# Side chain by side chain: a nanobody against a Mycoplasmatota ATPase

The target is an ATPase from Mycoplasmatota, or possibly one domain of it: MKQTHLKIITPSGIFLETDTDLVTLRTTEGYKGCQHGQTPFVASLVADKLFVGSDKSADQKVFDIYNGIVYVELDNTTIFTDKITEVNTKFRYSDLKSTPKS

The starting binder is a nanobody (VHH) of 124 residues: QVQLQESGGGLVQPGGSLRLSCAASGFTFSRYPMSWVRQAPGEGREWVSGITSSGGTTDYADSVKGRFTIARDNVKNTLYLLMDSLKSDDTAVYYCAKAKYFIVRSGRGRYYSWGQGTQVTVSS

Computed backbone of the complex, before any changes:
Amino acid sequence: MKQTHLKIITPSGIFLETDTDLVTLRTTEGYKGCQHGQTPFVASLVADKLFVGSDKSADQKVFDIYNGIVYVELDNTTIFTDKITEVNTKFRYSDLKSTPKS
Amino acid sequence: QVQLQESGGGLVQPGGSLRLSCAASGFTFSRYPMSWVRQAPGEGREWVSGITSSGGTTDYADSVKGRFTIARDNVKNTLYLLMDSLKSDDTAVYYCAKAKYFIVRSGRGRYYSWGQGTQVTVSS
């Protein structure tokens, strides 16, 4: 399976670097998926959950991300954000679809 | 197939220095973050240091910060660990690891593969 190379960058430098099959994040236009081979885009992020890895991945990691910008390219996904923290619980994208946002 | 071969370990007195090297082959070295991990006798493996694929960002366990320096040469496909001011607590087998993640302030990592390790012994 082909992967995208993810870098998450804060003012302090690179926060996270990894290869992953999918990055799921909230943009001003809703949730978007970032993966290898999709049409390049740039989007503004809103504060919400960010998922590294698909819901079926044993290695999925979840973060609370503040504002930022994502650049999606053919093989790379680059995110710039002021603040990000790792969420140490089993929280999946599908859980968001089953509950109203507050 | 991924191969990681550590070298440069040995016996050293407290306060001494060593330089570990790790020759990498079988993968595109410059595309992956790398780590050093150590295992003392009778203990689990402990993350020591990590470096981004480009080498632009490094991180260290608190126990070695200020004493150890991680570096990489993406032309020679080699990872390094410069160890200064060695203490008896640094005695361990040191492993070079192809990391799945570089995450700032994460003492826990996941790894694609490991080298065979090189022994560092600091004896008083």
């Amino acid at each position: 399976m082909k992967q995208t190379h993810l870098k998450i960058i804060t003012p302090s430098g690179i926060f996270l670097e990894t290869d992953t099959d999918l990055v799921t994040l909230r943009t001003t236009e809703g949730y978007k998926g970032c993966q290898h081979g999709q049409t390049p885009f740039v989007a503004s992020l809103v504060a919400d959950k960010l998922f590294v890895g698909s819901d079926k991945s044993a290695d999925q990691k979840v973060f609370d991300i503040y504002n930022g910008i994502v650049y999606v390219e053919l093989d790379n996904t680059t995110i710039f954000t002021d603040k990000i923290t790792e969420v140490n619980t089993k929280f999946r994208y599908s859980d968001l679809k089953s509950t109203p946002k507050s | 197939q991924v191969q990681l071969q550590e070298s440069g370990g040995g016996l050293v007195q407290p306060g001494g220095s060593l330089r570990l090297s790790c020759a990498a082959s079988g993968f595109t070295f410059s595309r992956y973050p790398m780590s050093w991990v150590r295992q003392a006798p009778g203990e689990g493996r402990e993350w020591v240091s990590g470096i981004t694929s480009s080498g632009g960002t490094t991180d260290y366990a608190d126990s070695v910060k200020g004493r150890f320096t991680i570096a990489r040469d993406n032309v020679k496909n080699t990872l390094y660990l410069l160890m200064d001011s060695l203490k008896s607590d640094d005695t361990a087998v040191y492993y070079c690891a192809k990391a799945k993640y570089f995450i700032v302030r994460s003492g826990r990592g996941r790894y694609y593969s490991w080298g065979q390790g090189t022994q560092v012994t600091v004896s008083s």

The site centres on a target strand running from Phe15 to Asp19, with Ile14 just before it and Asp59 and Lys61 nearby. The nanobody's third binding loop, CDR3, lies along this strand and forms backbone hydrogen bonds with it, while CDR2 meets target Ile14 and Glu17. Numbering is sequential along each chain and follows no antibody scheme.

All structures and binding outcomes here are computed, and none is measured. Each mutant is built on and compared with the parent, meaning the best design so far.

## p.Thr57Phe

Thr57, in the binder's CDR2, only grazes target Ile14. With phenylalanine in its place, predicted affinity decreases sharply, and the parent stays. The mutant has no reliable modelled pose, so its contacts are unknown. A large ring may simply not fit where the small threonine sits.

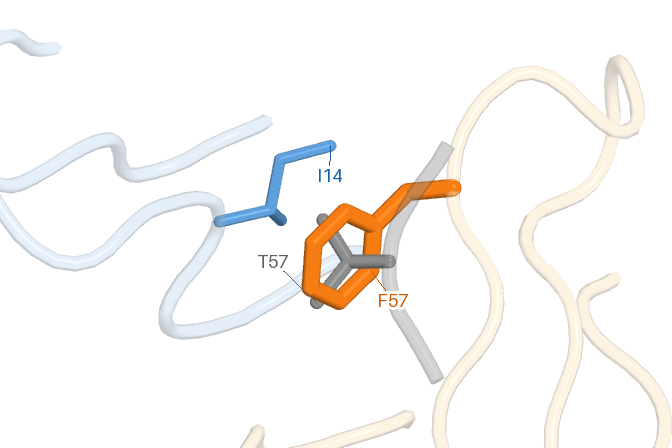
The p.Thr57Phe replacement beside target Ile14, with the old side chain in gray, the new one in orange and target residues in blue. Only one of the repeated predictions is pictured each time, with dashes for its possible hydrogen bonds; the description keeps to bonds found in a majority of the models.

## p.Lys100Arg and p.Arg110Tyr

This mutant changes CDR3 at Lys100, whose backbone hydrogen-bonds to target Thr18, and at Arg110, which forms a salt bridge with target Asp59. Predicted affinity decreases, and neither replacement is kept. The binder's placement becomes uncertain. Tyrosine cannot supply the charge for a salt bridge, which is a plausible cause, but the two effects cannot be separated.

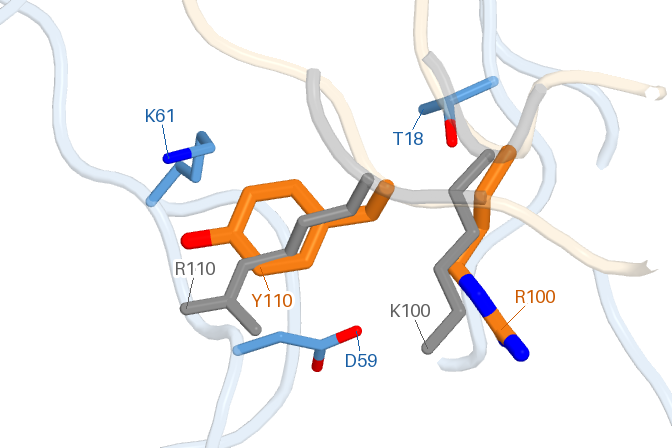
The p.Lys100Arg and p.Arg110Tyr replacements with target Thr18, Asp59 and Lys61.

## p.Pro33Ala

In CDR1, alanine replaces Pro33, which lightly brushes target Glu17. The result is a decrease in predicted affinity, with no dependable pose, so proline stays. Because proline restricts the backbone, its value may lie more in shaping the loop than in touching the target.

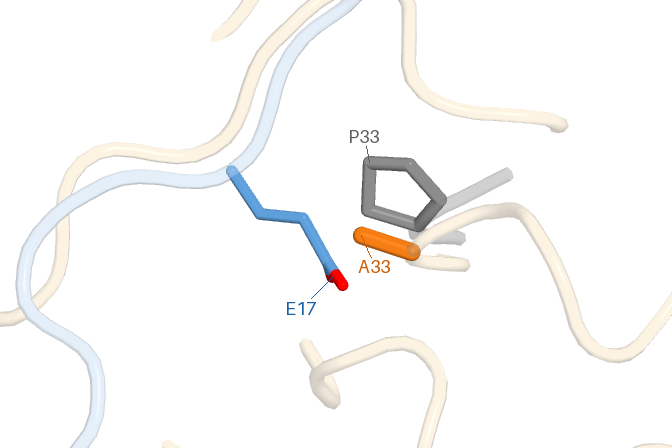
The p.Pro33Ala replacement near target Glu17.

## p.Thr52Arg

Binder Thr52, in CDR2, rests against target Ile14. When it becomes arginine, predicted affinity decreases steeply, and the parent is retained. No convincing complex emerges. A long, charged side chain is probably a poor match for a close contact with a hydrophobic residue.

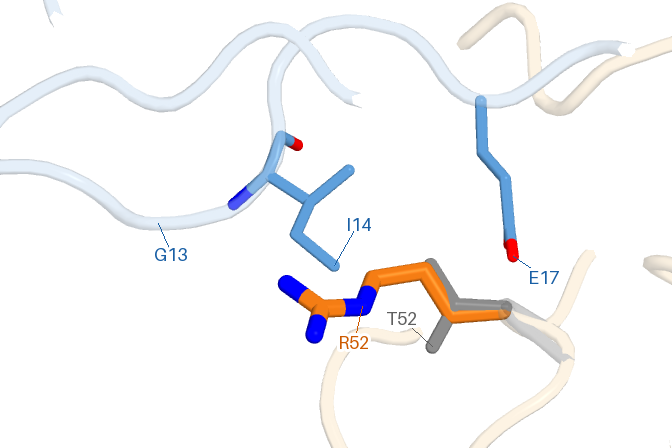
The p.Thr52Arg mutant laid onto the parent's pose, with target Gly13, Ile14 and Glu17.

## p.Lys100Trp and p.Tyr101Leu

These replacements alter neighbours in CDR3. Lys100 bonds to target Thr18 through its backbone, while Tyr101 lies against target Thr18 and Lys61 and hydrogen-bonds to the backbone of target Asp59. Predicted affinity decreases greatly, and both are dropped. The mutant cannot be placed with confidence. Losing the tyrosine's ring and hydroxyl could be responsible, as could the added bulk of tryptophan.

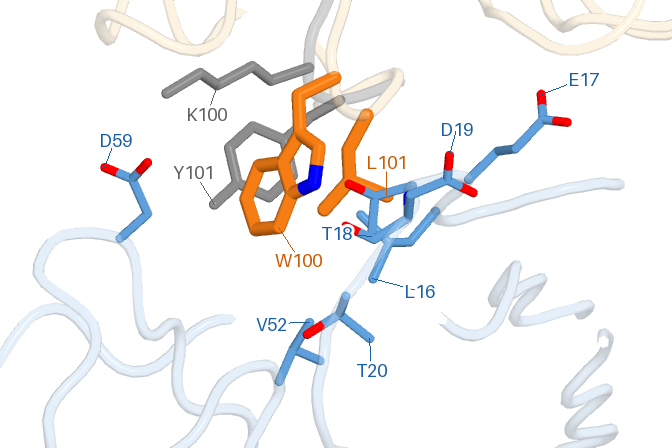
The p.Lys100Trp and p.Tyr101Leu mutant laid onto the parent's pose, with target residues including Thr18, Asp19 and Asp59.

## p.Phe102Tyr

Phe102, in CDR3, pairs backbone to backbone with target Glu17, and tyrosine adds a hydroxyl to its ring. Predicted affinity decreases sharply, so phenylalanine remains. There is no trustworthy pose to inspect, but the ring may occupy a snug space with neither room nor a bonding partner for a polar tip.

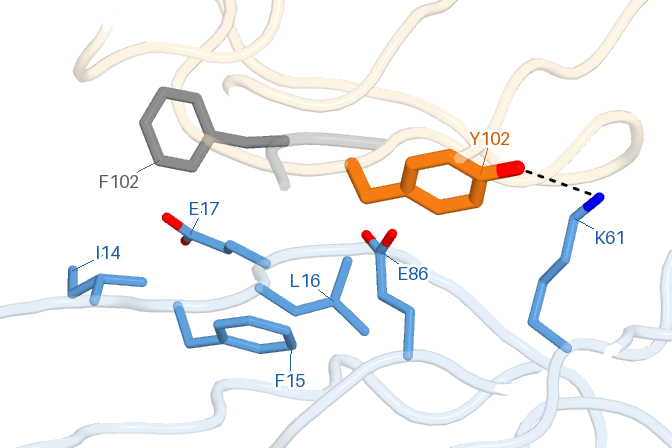
The p.Phe102Tyr replacement with target Ile14 through Glu17, Lys61 and Glu86.

## p.Arg31Leu

Leucine replaces Arg31, a CDR1 residue in glancing contact with target His5. A large decrease in predicted affinity follows, and the parent stands. The pose is unresolved, and so faint an original contact does not explain the loss. A hydrophobic side chain may be unwelcome at this edge of the interface.

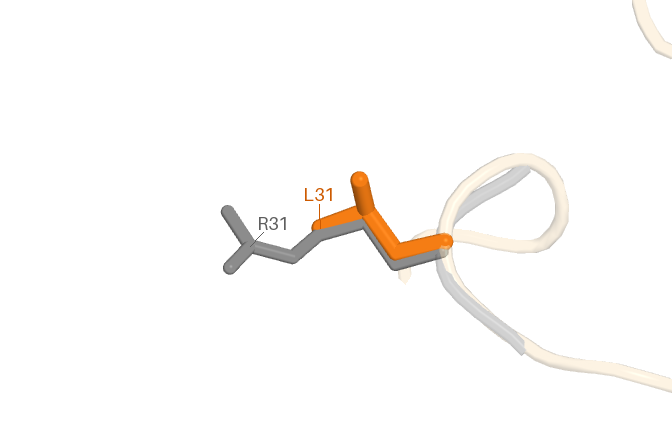
The p.Arg31Leu mutant laid onto the parent's pose, with no target residue close enough to draw.

## p.Phe102Glu and p.Val104Leu

Both of these CDR3 positions pair with the target's backbone: Phe102 with target Glu17, and Val104 with target Phe15, against which it also packs. Predicted affinity decreases heavily, and the pair is discarded. No reliable pose remains. Exchanging an aromatic ring for a negative charge is the more drastic change and the likelier cause, though this mutant does not isolate it.

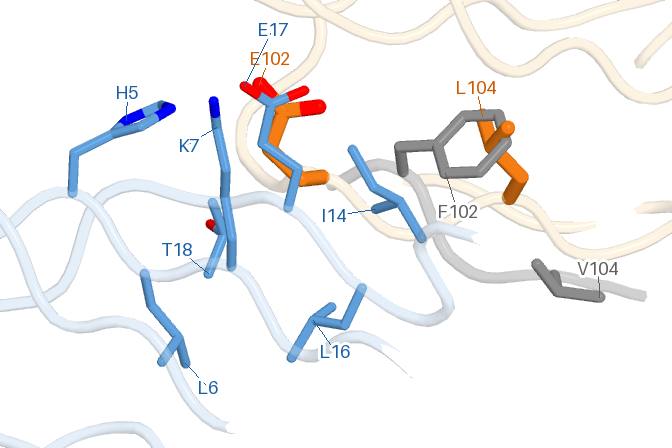
The p.Phe102Glu and p.Val104Leu mutant laid onto the parent's pose, with target residues including Ile14, Leu16 and Glu17.

## p.Val104Ile

Here binder Val104, the partner of target Phe15, grows by one carbon to isoleucine. Predicted affinity is essentially unchanged, and the parent keeps valine. Isoleucine preserves both the backbone bond and the packing. Elsewhere, binder Arg31 gains a salt bridge to target Asp19 and binder Lys100 meets target Asp59, a reminder that extra modelled contacts need not improve a design.

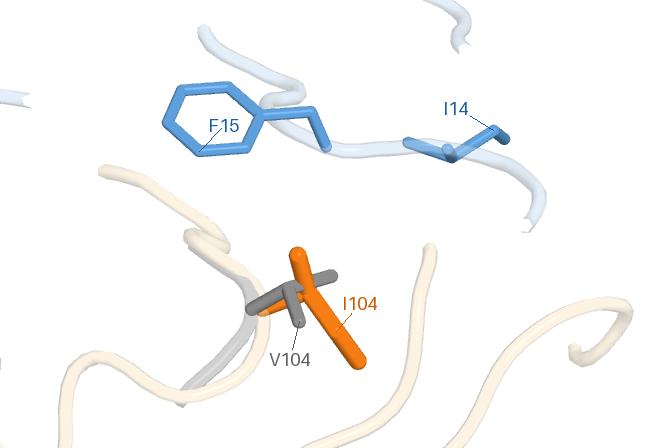
The p.Val104Ile replacement beside target Ile14 and Phe15.

## p.Val104Arg

The same valine, still bonded to and resting on target Phe15, now becomes arginine. Predicted affinity increases, and this mutant becomes the parent.

Arg104 keeps those contacts and adds a hydrogen bond to the backbone of target Ser12, while binder Phe102 settles against target Ile14. Arginine probably does two jobs: its hydrocarbon stem packs as valine does, and its polar tip reaches a target loop that valine cannot.

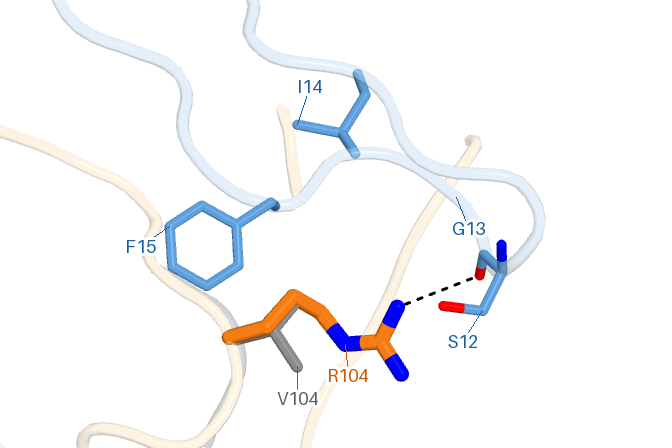
The p.Val104Arg replacement with target Ser12, Gly13, Ile14 and Phe15.

## p.Ile103Leu

In the new parent, CDR3 residue Ile103 sits against target Phe15, Leu16 and Phe63. Its replacement, leucine, has the same atoms but branches one carbon farther from the backbone. Predicted affinity increases greatly, and Leu103 is carried forward with Arg104.

Leucine touches the same target residues, and binder Arg104 gains a hydrogen bond to the backbone of target Gly13. A better fit to this hydrophobic patch may let the adjoining part of CDR3 settle more favorably.

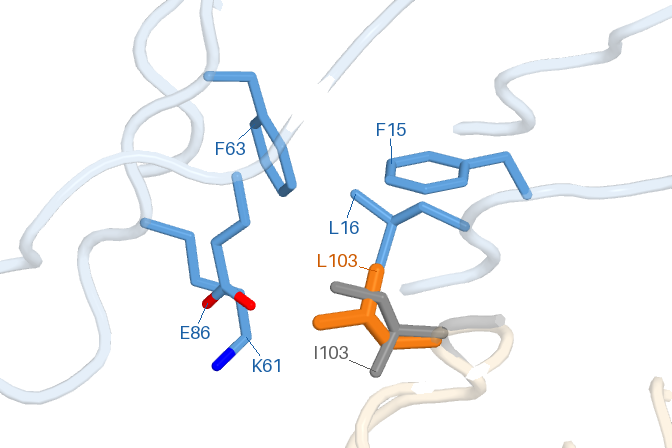
The p.Ile103Leu replacement with target Phe15, Leu16, Lys61, Phe63 and Glu86.

## p.Ser53Gly

Ser53, in CDR2, hydrogen-bonds to target Glu17 through both its backbone and its side chain. With glycine there, predicted affinity holds about level, and serine stays. Only the backbone bond survives, which suggests that the hydroxyl adds little, perhaps because water can satisfy the glutamate about as well.

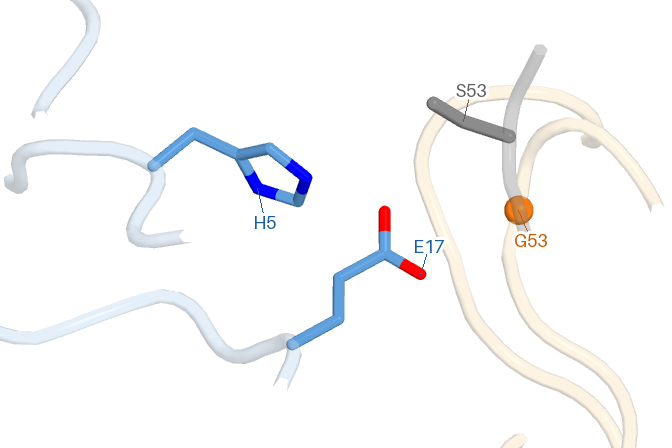
The p.Ser53Gly replacement near target His5 and Glu17.

## p.Ser54Asp and p.Arg105Gly

Neither Ser54 in CDR2 nor Arg105 in CDR3 has a lasting contact with the target. When they become aspartate and glycine, predicted affinity increases, and both replacements join the parent.

Asp54 only skims target Ile14, and Gly105 makes no consistent contact, so the contacts do not explain the gain. The lower net charge or a more flexible CDR3 might help, but neither replacement can be credited alone.

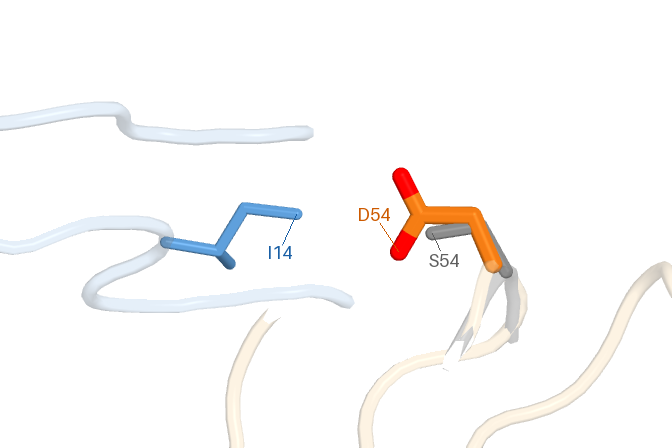
The p.Ser54Asp replacement beside target Ile14.

## p.Arg31Asn

Binder Arg31, now in faint contact with target His5 and Glu17, changes to asparagine. Predicted affinity stays about the same, and so the parent is kept. Asn31 just reaches target His5. Set beside the leucine mutant, this hints that polarity matters more here than positive charge, although the two mutants have different parents.

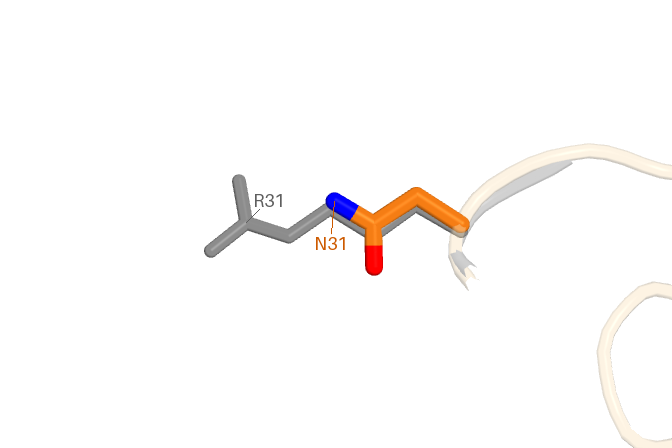
The p.Arg31Asn replacement, with no target residue near enough to show.

## p.Ser53Phe

Phenylalanine replaces binder Ser53, the hydrogen-bonding partner of target Glu17. Predicted affinity decreases, and serine is retained. Phe53 keeps the backbone bond and lies against target Lys7, Ile14 and Glu17, while binder Pro33 also packs against that glutamate. Since glycine lacks the hydroxyl at little cost, the likelier problem is a bulky, nonpolar ring among charged side chains.

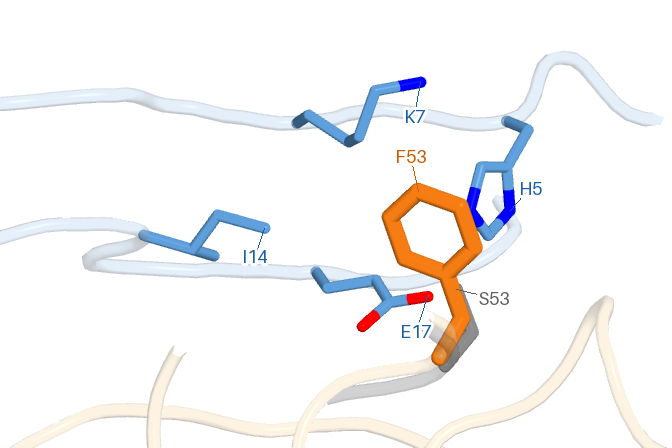
The p.Ser53Phe replacement with target His5, Lys7, Ile14 and Glu17.

## p.Leu103Ile

Binder Leu103, which in this parent contacts target Phe15, Leu16, Lys61 and Phe63, returns to isoleucine. Predicted affinity decreases, so leucine stays. Ile103 loses touch with target Phe63, and binder Tyr101 no longer rests on target Thr18. Isoleucine does reach Phe63 in an earlier parent, so leucine's advantage in both comparisons probably reflects overall fit more than any single contact.

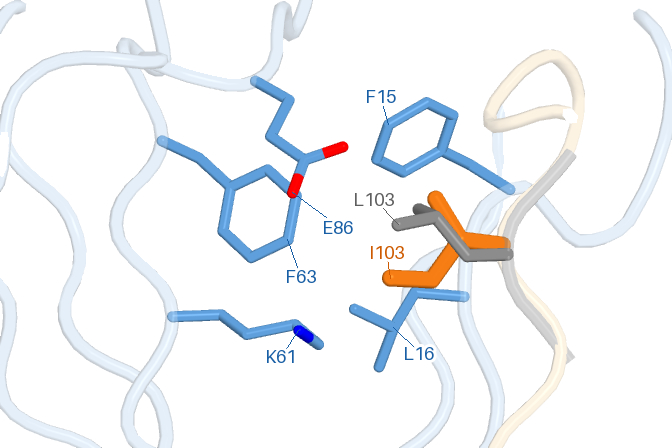
The p.Leu103Ile replacement with target Phe15, Leu16, Lys61, Phe63 and Glu86.

## p.Tyr101Asn

Binder Tyr101 lies across target Thr18 and Lys61. Shortening it to asparagine brings a large decrease in predicted affinity, and the mutant is set aside. Asn101 still meets the threonine but loses the lysine. The broad ring probably supplies packing surface that a smaller residue lacks, which also fits the earlier mutant containing Leu101.

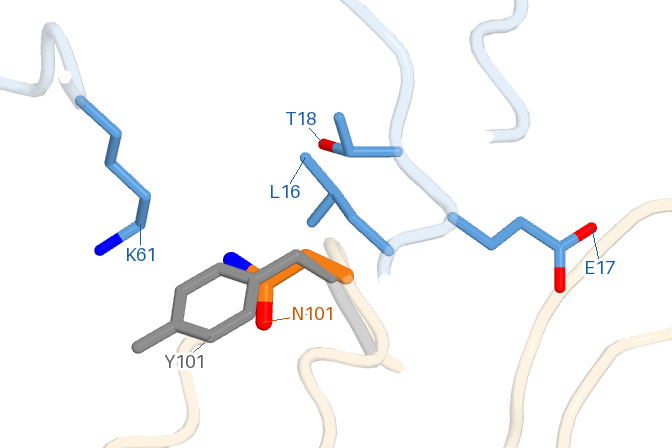
The p.Tyr101Asn replacement with target Leu16, Glu17, Thr18 and Lys61.

## p.Phe102Leu

Leucine takes the place of binder Phe102, which packs against target Ile14 and pairs with the backbone of target Glu17. Predicted affinity decreases steeply, leaving the parent in place. The mutant has no dependable pose. Hydrophobicity alone seems insufficient: together with the tyrosine result, this points to a need for a flat, wholly nonpolar ring.

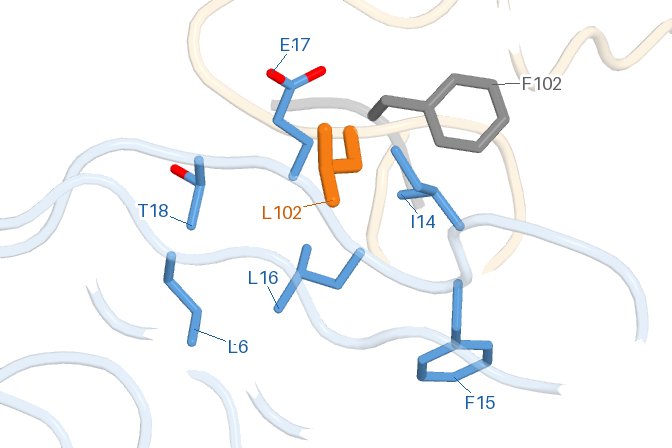
The p.Phe102Leu mutant laid onto the parent's pose, with target Leu6 and Ile14 through Thr18.

## p.Arg108Pro

In CDR3, Arg108 forms a salt bridge with target Glu86. With proline there, predicted affinity decreases, and arginine is kept. Pro108 has no persistent contact with the target. The lost charge pair is a likely cause, though proline could also distort the loop.

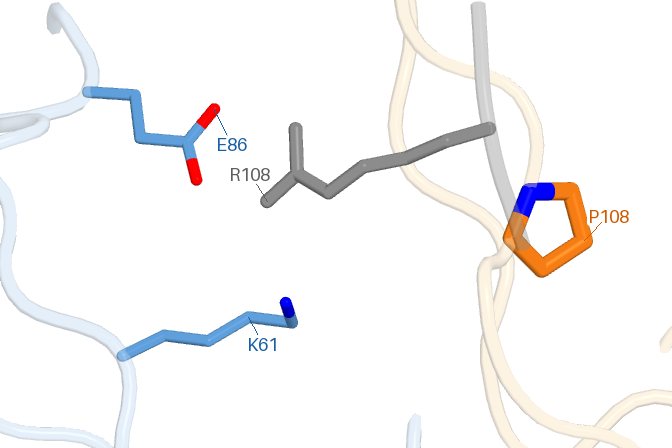
The p.Arg108Pro replacement with target Lys61 and Glu86.

## The resulting design

The best design carries p.Ser54Asp, p.Ile103Leu, p.Val104Arg and p.Arg105Gly. Its predicted affinity is far higher than that of the starting nanobody, and its interface is modelled with confidence.

Its sequence is: QVQLQESGGGLVQPGGSLRLSCAASGFTFSRYPMSWVRQAPGEGREWVSGITSDGGTTDYADSVKGRFTIARDNVKNTLYLLMDSLKSDDTAVYYCAKAKYFLRGSGRGRYYSWGQGTQVTVSS

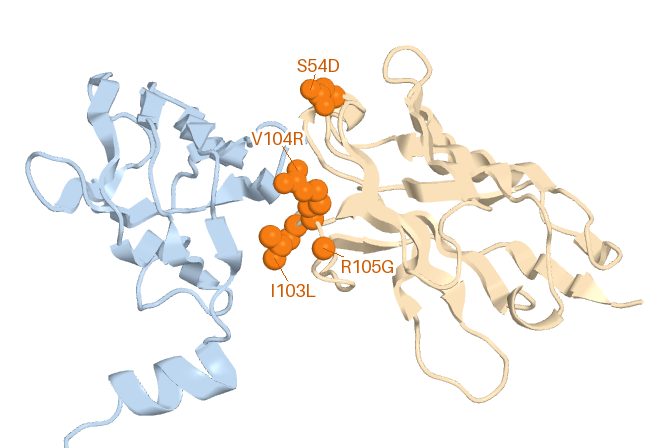
The whole final complex, with the target in pale blue, the binder in pale orange and side chains that differ from the start as orange spheres.

## What this target wants from a binder

The predictions favor a CDR3 whose residues 100 to 104 run along the target strand, held by backbone hydrogen bonds and closely fitted side chains. They favor tyrosine at 101 over target Thr18 and Lys61, phenylalanine at 102 beside target Ile14, and leucine at 103 on the patch of target Phe15, Leu16 and Phe63. At 104 they favor arginine, which in the final model lies on target Ser12 and Phe15 and hydrogen-bonds to target Thr10 and the backbone of target Gly13 and Ile14.

Around this core, the favored design keeps Arg108 and Arg110 opposite target Glu86 and Asp59. Its CDR2 contacts are compact, with Thr52 and Thr57 against target Ile14 and a small residue at 53 offering its backbone to target Glu17. Binder Asp54 and Gly105 are supported only as a pair.

The predictions argue against bulky residues at binder positions 52, 53 and 57, leucine at 31, and giving up Pro33 or Arg108. They weigh heavily against shrinking Tyr101 or altering Phe102, where even a seemingly conservative replacement sharply decreases predicted affinity.